# A nanobody against an MmyB-like ligand-binding domain

The target was a Nocardia protein containing the ligand-binding domain of an MmyB-like transcription regulator, possibly represented here by a single domain. Its binding site was mostly helical, mixing small and hydrophobic side chains with charged ones. The binder was a 118-residue nanobody, numbered sequentially rather than by an antibody scheme.

Target sequence: MMTEESLGDAMLLRPCFGMLLRRHLIELSGTVDREPPTVAELQAEITTDMRNGLELYRPKPTAYLDTRLNVLACNENFAQAFPGLTDGGNLLCWLLNDERSRQTMVEWEDGVRFAVQWWRGLLGQVGEWAWSAELVASYGEHSIFRESWNSGHVTFHRVQPALRLRDLGTGEERVIVPQVFRALRTPNSNNMLIFLGLPI

Starting nanobody: EVQLVESGGGLVQPGGSLRLSCAASGYTFSRFVMGWYRQAPGKGREFVAAINKKDWEIYADSVKGRFTISRDNSKNTVYLQMNSLRAEDTAVYYCAAFDSERRGTSYWGQGTQVTVSS

Predicted complex (target, then binder):
């Protein structure tokens, strides 16, 4: 429960002030390509209420991410769905470098291509492309990343193909549809996302 | 500890060329992503180019076709060849190193001034 949203006429004032303030800060700082907050700084902004919020989504895999797809906090369902990926980890790094990602994702190659194209769209939309370029270059040692990045296909914040995931303990497969939202509750809301895995 | 020292900046006329160098000291240069950033007065720091350990190069759209990044691991040096320079390329250019195996770790040089003026 966010205390900031309990202020007075929050519904009418919050959309107007939130959009204007954020737009003014973005427009003013559009010339300021400031280094994004660190993972530690963003994690420090996650309150107890925000962590309790993750538990409200049980049993759905849920996490807070930054725009580089670092996991800032997650519920147990997320950690179980993506073995080896918990707070402090990075979703793209897990996909590209962690052997468990290939064991977990039945259609690993399609999942990587979608994630890369979606991420490229996100970076362009939030204006953080320049500050993520080192990660892009690093991930580019993987041919699947380079091919996906260079394909020219860009996907923005859309609910996209379902992920077929294998439970490494039981062998059972399940299908989730990832949904990613902007978090609007923090001073760094442009830098924080909510991942929600919807079962189908 | 990694230290980065840029050189090669200066005053040049529009249409001219400059070659920036960044000498790295410290361990494991070959595994780093090396990059160039620039900052014009009153503006934020802007990405220019980067090169990974397998020599894959990426460029900002504003410099594609004019700038070339390269690296020489035997000399622990990364280069930025800047051709067809324009007034809007005027900035302090910073070399950066990103340790892809230690997420969140980056190193920056002190910068070298490039001024494009008639």
């Amino acid at each position: 429960m966010m205390t900031e949203e309990s202020l007075g006429d929050a519904m009418l004032l919050r959309p107007c002030f939130g959009m204007l303030l954020r737009r003014h800060l973005i427009e003013l700082s559009g010339t300021v390509d400031r280094e994004p907050p660190t993972v530690a700084e963003l994690q420090a902004e996650i309150t107890t209420d925000m962590r309790n919020g993750l538990e409200l989504y049980r049993p759905k895999p849920t996490a807070y991410l930054d725009t580089r797809l670092n996991v800032l906090a997650c519920n147990e369902n997320f950690a179980q769905a993506f073995p080896g990926l918990t707070d402090g980890g990075n979703l793209l790094c897990w996909l590209l470098n962690d052997e468990r990602s290939r064991q977990t994702m039945v259609e690993w190659e399609d999942g990587v291509r979608f994630a890369v194209q979606w991420w490229r769209g996100l970076l362009g939309q939030v204006g953080e492309w320049a500050w993520s370029a080192e990660l892009v270059a690093s991930y580019g040692e993987h041919s699947i990343f380079r091919e996906s990045w260079n394909s020219g296909h860009v996907t923005f914040h859309r609910v996209q193909p379902a992920l077929r995931l294998r439970d490494l303990g039981t062998g059972e497969e399940r299908v989730i549809v990832p949904q990613v939202f902007r978090a609007l509750r923090t001073p760094n809301s442009n830098n924080m996302l909510i991942f929600l895995g919807l079962p189908i | 500890e990694v230290q980065l020292v840029e050189s090669g900046g200066g005053l040049v006329q529009p249409g001219g060329s400059l070659r920036l160098s960044c000498a790295a000291s410290g361990y494991t240069f070959s595994r780093f992503v090396m990059g160039w950033y620039r900052q014009a007065p009153g503006k934020g720091r802007e990405f220019v180019a980067a090169i990974n350990k397998k020599d894959w190069e990426i460029y900002a759209d504003s410099v594609k076709g004019r700038f070339t990044i390269s690296r020489d691991n035997s000399k622990n040096t990364v280069y930025l060849q800047m051709n067809s320079l324009r007034a809007e390329d005027t900035a302090v250019y910073y070399c950066a190193a990103f340790d892809s195996e230690r997420r969140g770790t980056s190193y920056w040089g002190q910068g070298t001034q490039v001024t494009v003026s008639s």

All structures and verdicts on binding came from prediction, not measurement.

Initially, the nanobody's CDR2 lay along the target stretch from Trp129 to Trp149. Binder Val33 in CDR1 met target Ala137 and Ser138, and Phe98 in CDR3 met Glu134. Framework residues Tyr37 and Phe47 sat by target Ala130. Every replacement below was made in the nanobody, on the running best.

## CDR2 and the helical face

Design 1 combined Lys53→Arg, Trp56→Phe and Arg103→Thr, for a large predicted loss. Lys53 had formed a salt bridge with target Glu141, while Trp56 had covered Val136, Ala137, Gly140, Phe145, Arg146 and Trp149. No reliable complex emerged, but phenylalanine plausibly filled too little of that broad patch.

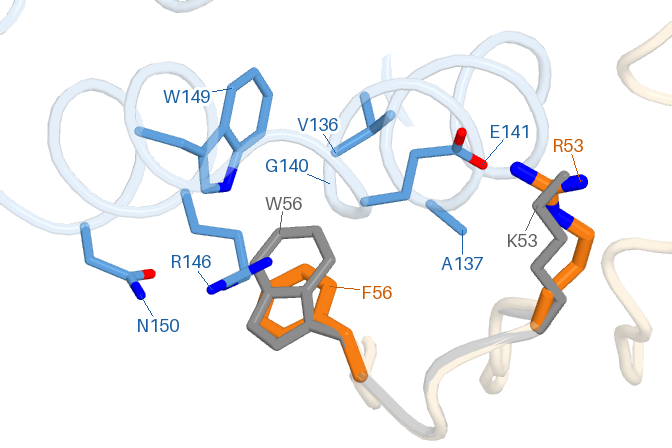
Trp56→Phe and Lys53→Arg overlaid on the earlier pose near target Glu141, Arg146 and Trp149, with old side chains gray, new ones orange and target residues blue. Dashes in these pictures mark polar contacts in a single prediction; only those that persist from model to model count as bonds in the text.

With Trp56→Phe and Ile58→Val, design 2 was expected to reduce affinity sharply. Ile58 had rested against target Trp129, Ala133, Val136 and Ala137. Both replacements shrank neighbouring hydrophobic side chains, perhaps explaining why the nanobody could not be placed with confidence.

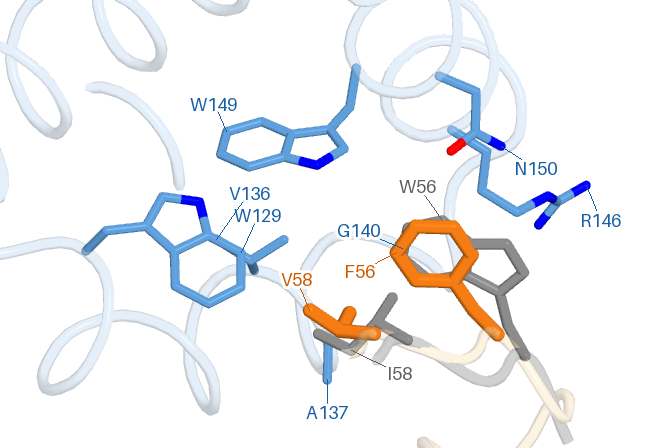
Trp56→Phe and Ile58→Val beside target Trp129, Val136 and Trp149.

Design 3 introduced Ala50→Asp, Ile58→Pro and Phe98→Gln, and predicted binding was greatly reduced. The binding mode became uncertain. Ala50 had only grazed target Ala137, and aspartate there might have brought negative charge near Glu134, while proline might have distorted the CDR2 backbone.

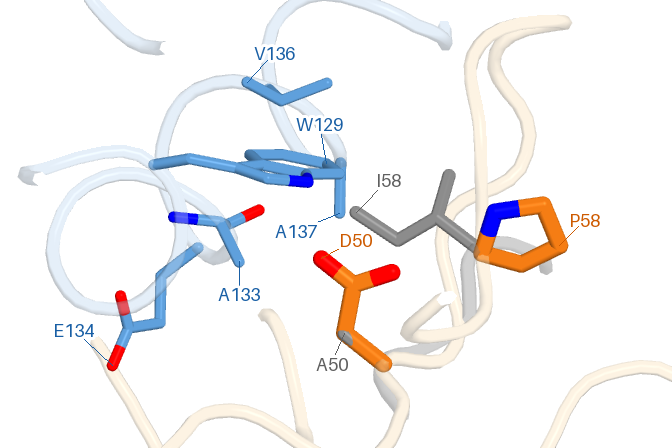
Ile58→Pro and Ala50→Asp on the earlier pose, near target Ala133, Glu134 and Ala137.

Val33→Leu and Asn52→Leu made design 4, whose modelled interface deteriorated severely. Both original residues had touched target Ala137, with Asn52 also hydrogen-bonding to its backbone. Leucine's side chain could not supply that bond, though no dependable structure was available to confirm the cause.

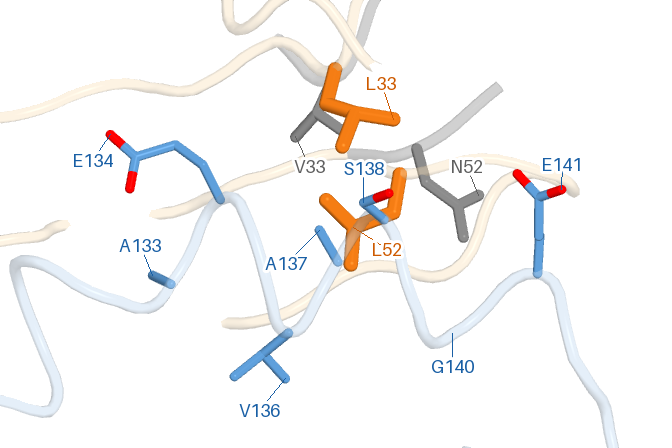
Asn52→Leu and Val33→Leu on the earlier pose, around target Ala137 and Ser138.

In design 5, Asn52→Gly, Ile58→Gln and Tyr59→Phe brought a steep decrease in predicted affinity. Its placement was unresolved. Tyr59 had merely brushed target Trp129, so likelier causes were the removal of the asparagine amide and a polar glutamine facing hydrophobic Trp129 and Val136.

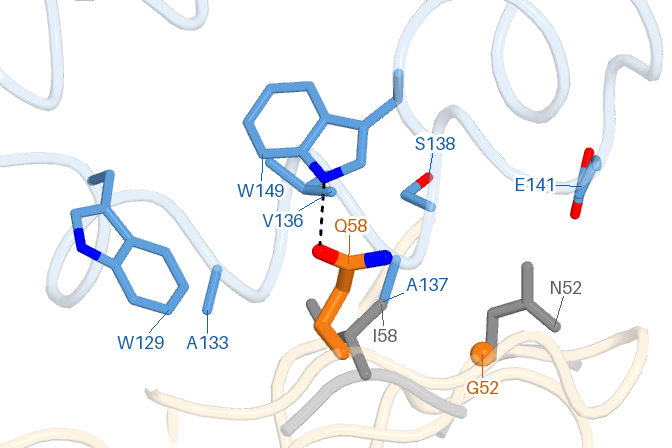
Ile58→Gln and Asn52→Gly near target Trp129, Val136 and Ala137.

Design 6 paired Val33→Met with Trp56→Val and gave a large predicted loss. No trustworthy arrangement was found. Valine presumably could not span tryptophan's patch, and the longer methionine might have crowded target Ala137 and Ser138.

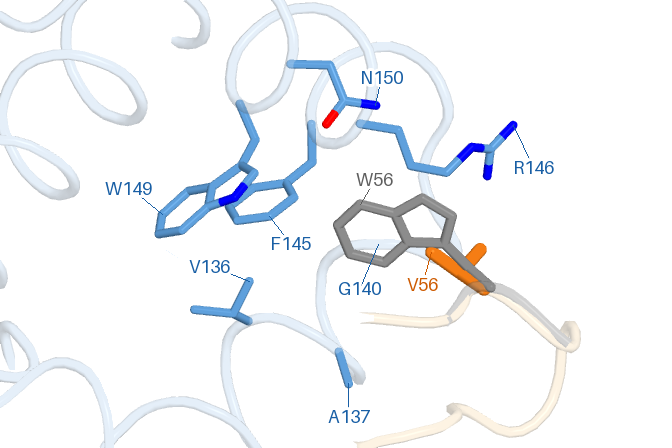
Trp56→Val on the earlier pose, facing target Val136, Phe145 and Trp149.

Design 7 carried Lys53→Arg, Ile58→Leu and Arg103→Gln, and predicted binding was improved. The nanobody repositioned, with Arg53 keeping the salt bridge to target Glu141. Leu58 held Trp129, Val136 and Ala137 and exchanged Ala133 for Trp149. Arg103 had skimmed target Asn90 and Cys93, whereas Gln103 had no lasting partner. No single replacement could be credited, but arginine at 53 was evidently tolerated, pointing to the other changes in design 1. All three were carried forward in the new running best.

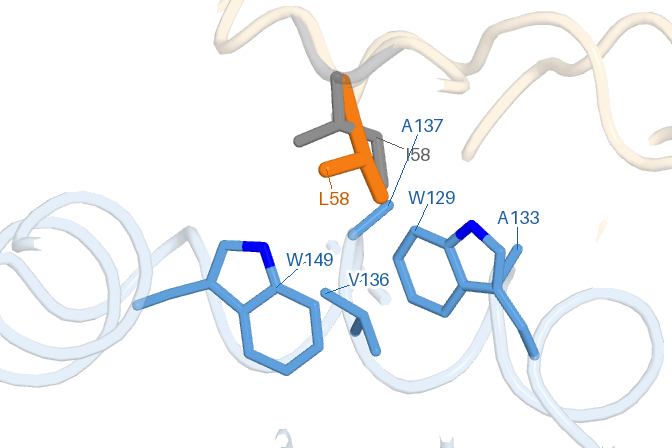
Ile58→Leu among target Trp129, Val136 and Trp149, with the old binder overlaid on the new pose.

## Around target Ala137 and Glu141

For design 8, Tyr27→Phe, Val33→Leu and Ala50→Arg were expected to reduce affinity greatly. Tyr27 had made no consistent target contact, but the other positions faced Ala137. A long, charged arginine or a differently branched leucine might have fitted poorly there, although the model was too uncertain to tell.

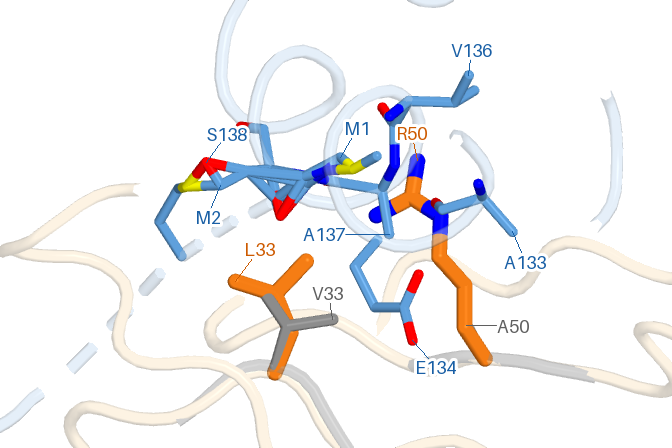
Val33→Leu and Ala50→Arg on the earlier pose, near target Glu134, Ala137 and Ser138.

Design 9 brought in Arg53→Met, Gly104→Glu and Ser106→Lys, and predicted affinity decreased. Neutral methionine gave up the salt bridge and only grazed target Glu141, while positions 104 and 106 remained uninvolved. As the nanobody moved, Val33 reached target Glu134, and Gln103 met Leu135 and hydrogen-bonded to Asn70. These additions apparently did not offset the missing charge pair.

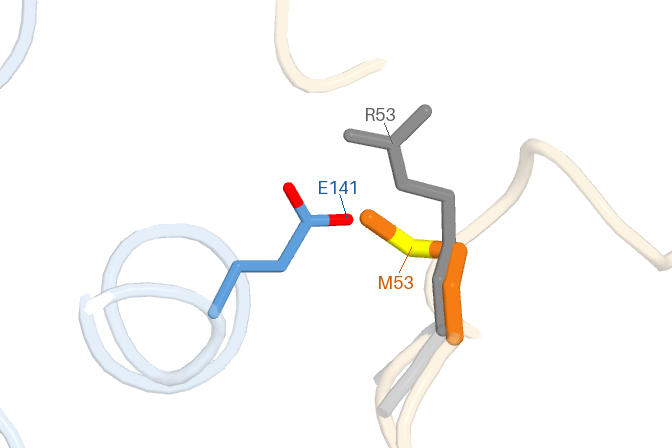
Arg53→Met beside target Glu141, with the old binder overlaid on the new pose.

Design 10, with Arg53→Pro and Trp56→Ser, suffered a large predicted loss. It removed both the charge that paired with target Glu141 and the ring that reached Arg146 and Trp149. Either could have accounted for the lack of a credible complex.

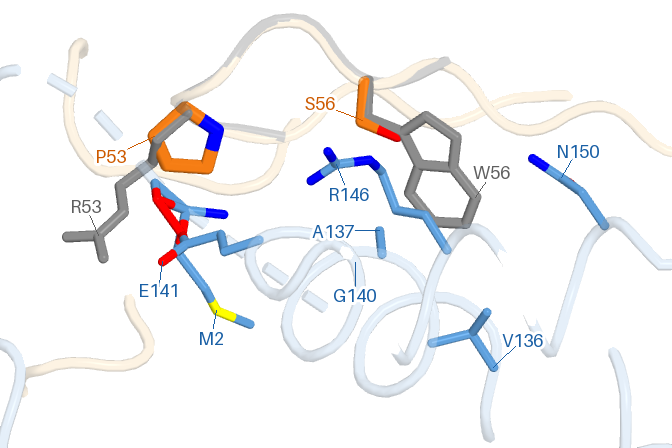
Trp56→Ser and Arg53→Pro on the earlier pose, near target Glu141 and Arg146.

After Asn52→Met and Arg53→Trp in design 11, the modelled interface deteriorated badly. Its geometry was doubtful, but these hydrophobic side chains seemed poor substitutes for the partners of the target's Ala137 backbone and Glu141 carboxylate.

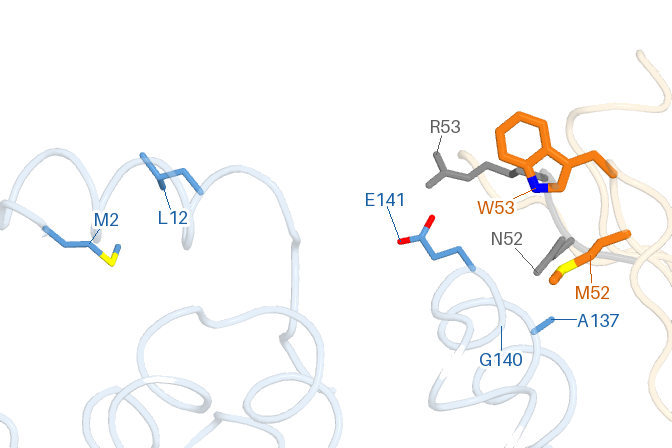
Asn52→Met and Arg53→Trp near target Ala137, Gly140 and Glu141.

Design 12 combined Val33→Ile and Phe98→Ile for a predicted gain. Ile33 still met target Ala137 and Ser138, and Ile98 still met Glu134. The new contacts lay in CDR2, where, after a change in orientation, Asn52 hydrogen-bonded to the target's Gly140 backbone and touched Glu141, and the Arg53 backbone also bonded to Glu141. The isoleucines may together have let that loop seat better, with Ile33 preserving valine's branching next to the backbone. This became the running best.

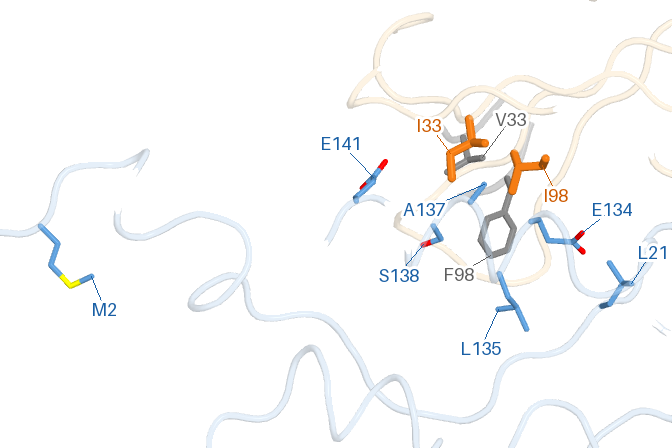
Val33→Ile and Phe98→Ile near target Glu134, Ala137 and Ser138.

## CDR3 and the hydrophobic side of CDR2

In design 13, Trp56→Phe, Gln103→Thr and Gly104→Leu left predicted binding much reduced. No convincing placement remained. Gln103 had only brushed target Phe17 and Gly18, and Gly104 had skimmed Leu20, so suspicion again fell on shrinking the extensively engaged Trp56.

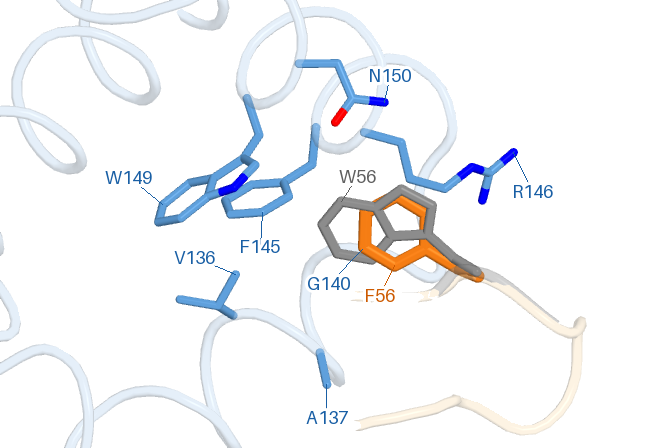
Trp56→Phe on the earlier pose, facing target Phe145, Arg146 and Trp149.

Leu58→Thr, Ser100→Val and Ser106→Thr gave design 14 a large decrease in predicted affinity. Leu58 had lain against target Trp129, Val136 and Ala137, but the smaller, polar threonine just grazed Val136. Position 100 stayed marginal near target Ser138, 106 remained out of contact, and framework Trp108 lost target Leu28. Reduced hydrophobic coverage was the likeliest explanation.

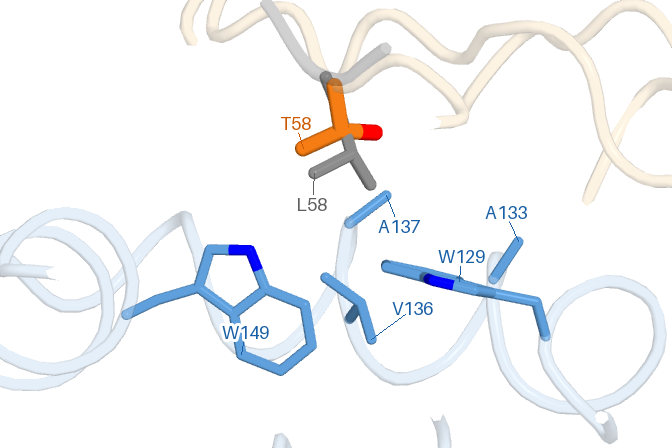
Leu58→Thr beside target Trp129, Val136 and Ala137.

Design 15 made Ala50→Phe, Lys54→Val and Leu58→Ile, which together were expected to enhance affinity. Where alanine had scarcely reached target Ala137, Phe50 spread over Ala133, Glu134 and Ala137. The small target alanines plausibly left room for a flat ring. Val54 maintained lysine's contact with Glu141, and the restored Ile58 traded Trp129 for Ala133. The nanobody resettled, and Asn52 no longer rested against Ala137, though it retained its hydrogen bond. All three replacements entered the running best.

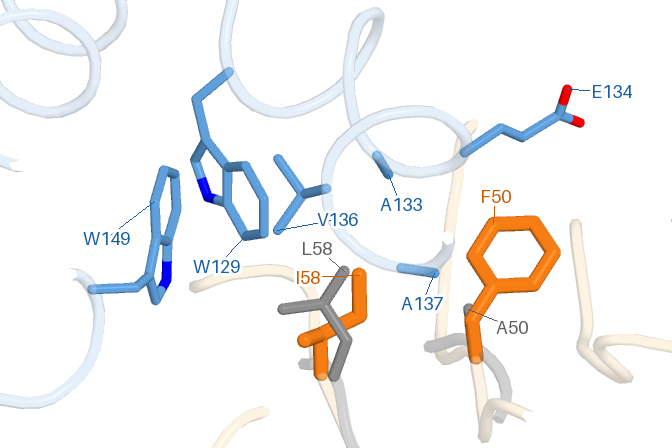
Leu58→Ile and Ala50→Phe over target Ala133, Glu134 and Ala137.

## Beside the target glutamates

Design 16 introduced Arg53→Lys, Val54→Phe and Ser106→Thr, and predicted binding was reduced. In an altered orientation, Lys53 touched target Glu141 without arginine's salt bridge or backbone hydrogen bond, and Asn52 lost Glu141 too. Phe54 additionally reached target Arg146, and Thr106 brushed Glu134. Lysine had formed the bridge in the starting design, so the bulky neighbouring phenylalanine might have shared responsibility.

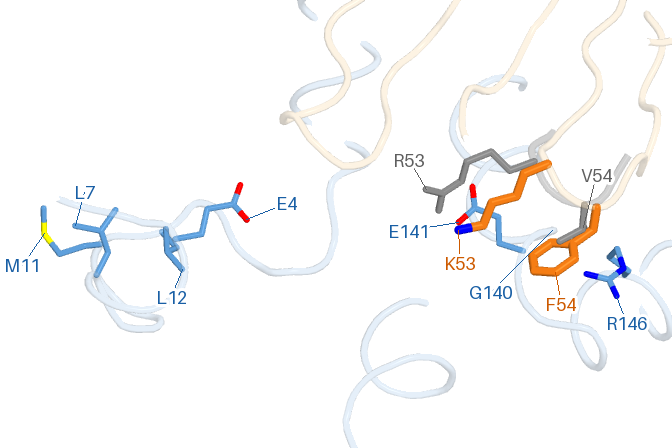
Arg53→Lys and Val54→Phe near target Glu141 and Arg146.

With Phe50→Tyr, Val54→Thr and Tyr59→Gln, design 17 showed a predicted loss. Tyr50 kept phenylalanine's partners, Thr54 added a hydrogen bond to target Arg146, and position 59 still only skimmed Trp129. However, framework Tyr37 lost a hydrogen bond to target Glu134. The new hydroxyl at 50 might have disturbed it, but the contacts did not settle the cause.

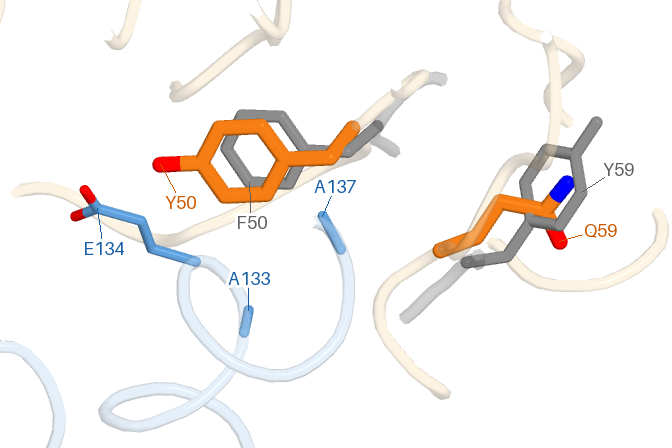
Phe50→Tyr and Tyr59→Gln, with target Ala133, Glu134 and Ala137.

## The assembled interface

Design 15 was the overall best, with a confidently modelled interface and a large predicted gain over the start. It retained Val33→Ile, Ala50→Phe, Lys53→Arg, Lys54→Val, Phe98→Ile and Arg103→Gln.

Final nanobody: EVQLVESGGGLVQPGGSLRLSCAASGYTFSRFIMGWYRQAPGKGREFVAFINRVDWEIYADSVKGRFTISRDNSKNTVYLQMNSLRAEDTAVYYCAAIDSERQGTSYWGQGTQVTVSS

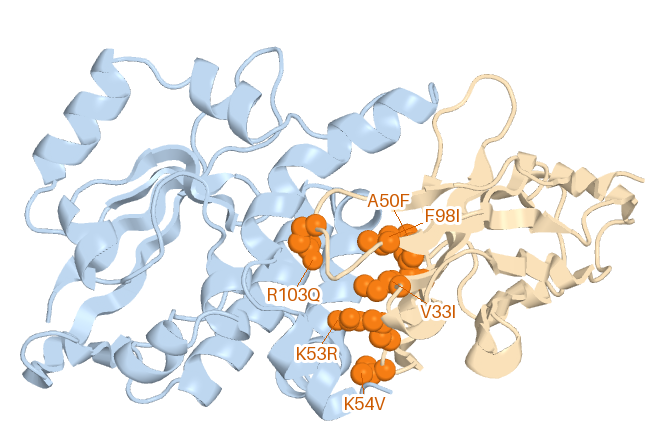
The whole final complex, with the target pale blue, the binder pale orange and side chains that differ from the start as orange spheres.

The predictions favored a hydrophobic surface against the target helix bearing Ala133, Val136 and Ala137. The binder supplied a flat Phe50, a branched Ile33, isoleucine or leucine at 58, and Ile98 beside target Glu134. Trp56 extended this surface to target Phe145, Arg146 and Trp149. Alongside it, the amide of Asn52 bonded to the target backbone at Ala137 and Gly140, while positively charged Arg53 paired with Glu141 and a compact Val54 sufficed next to it. The framework contributed Tyr37 bonding to target Glu134, Phe47 against Trp129, Ala130 and Ala133, and Trp108 against Ile26.

The predictions disfavored designs that shrank Trp56, replaced Asn52, neutralized 53, charged 50, put leucine or methionine at 33, or made 58 smaller or polar. Because replacements always came in groups, these preferences remained inferences from recurring patterns.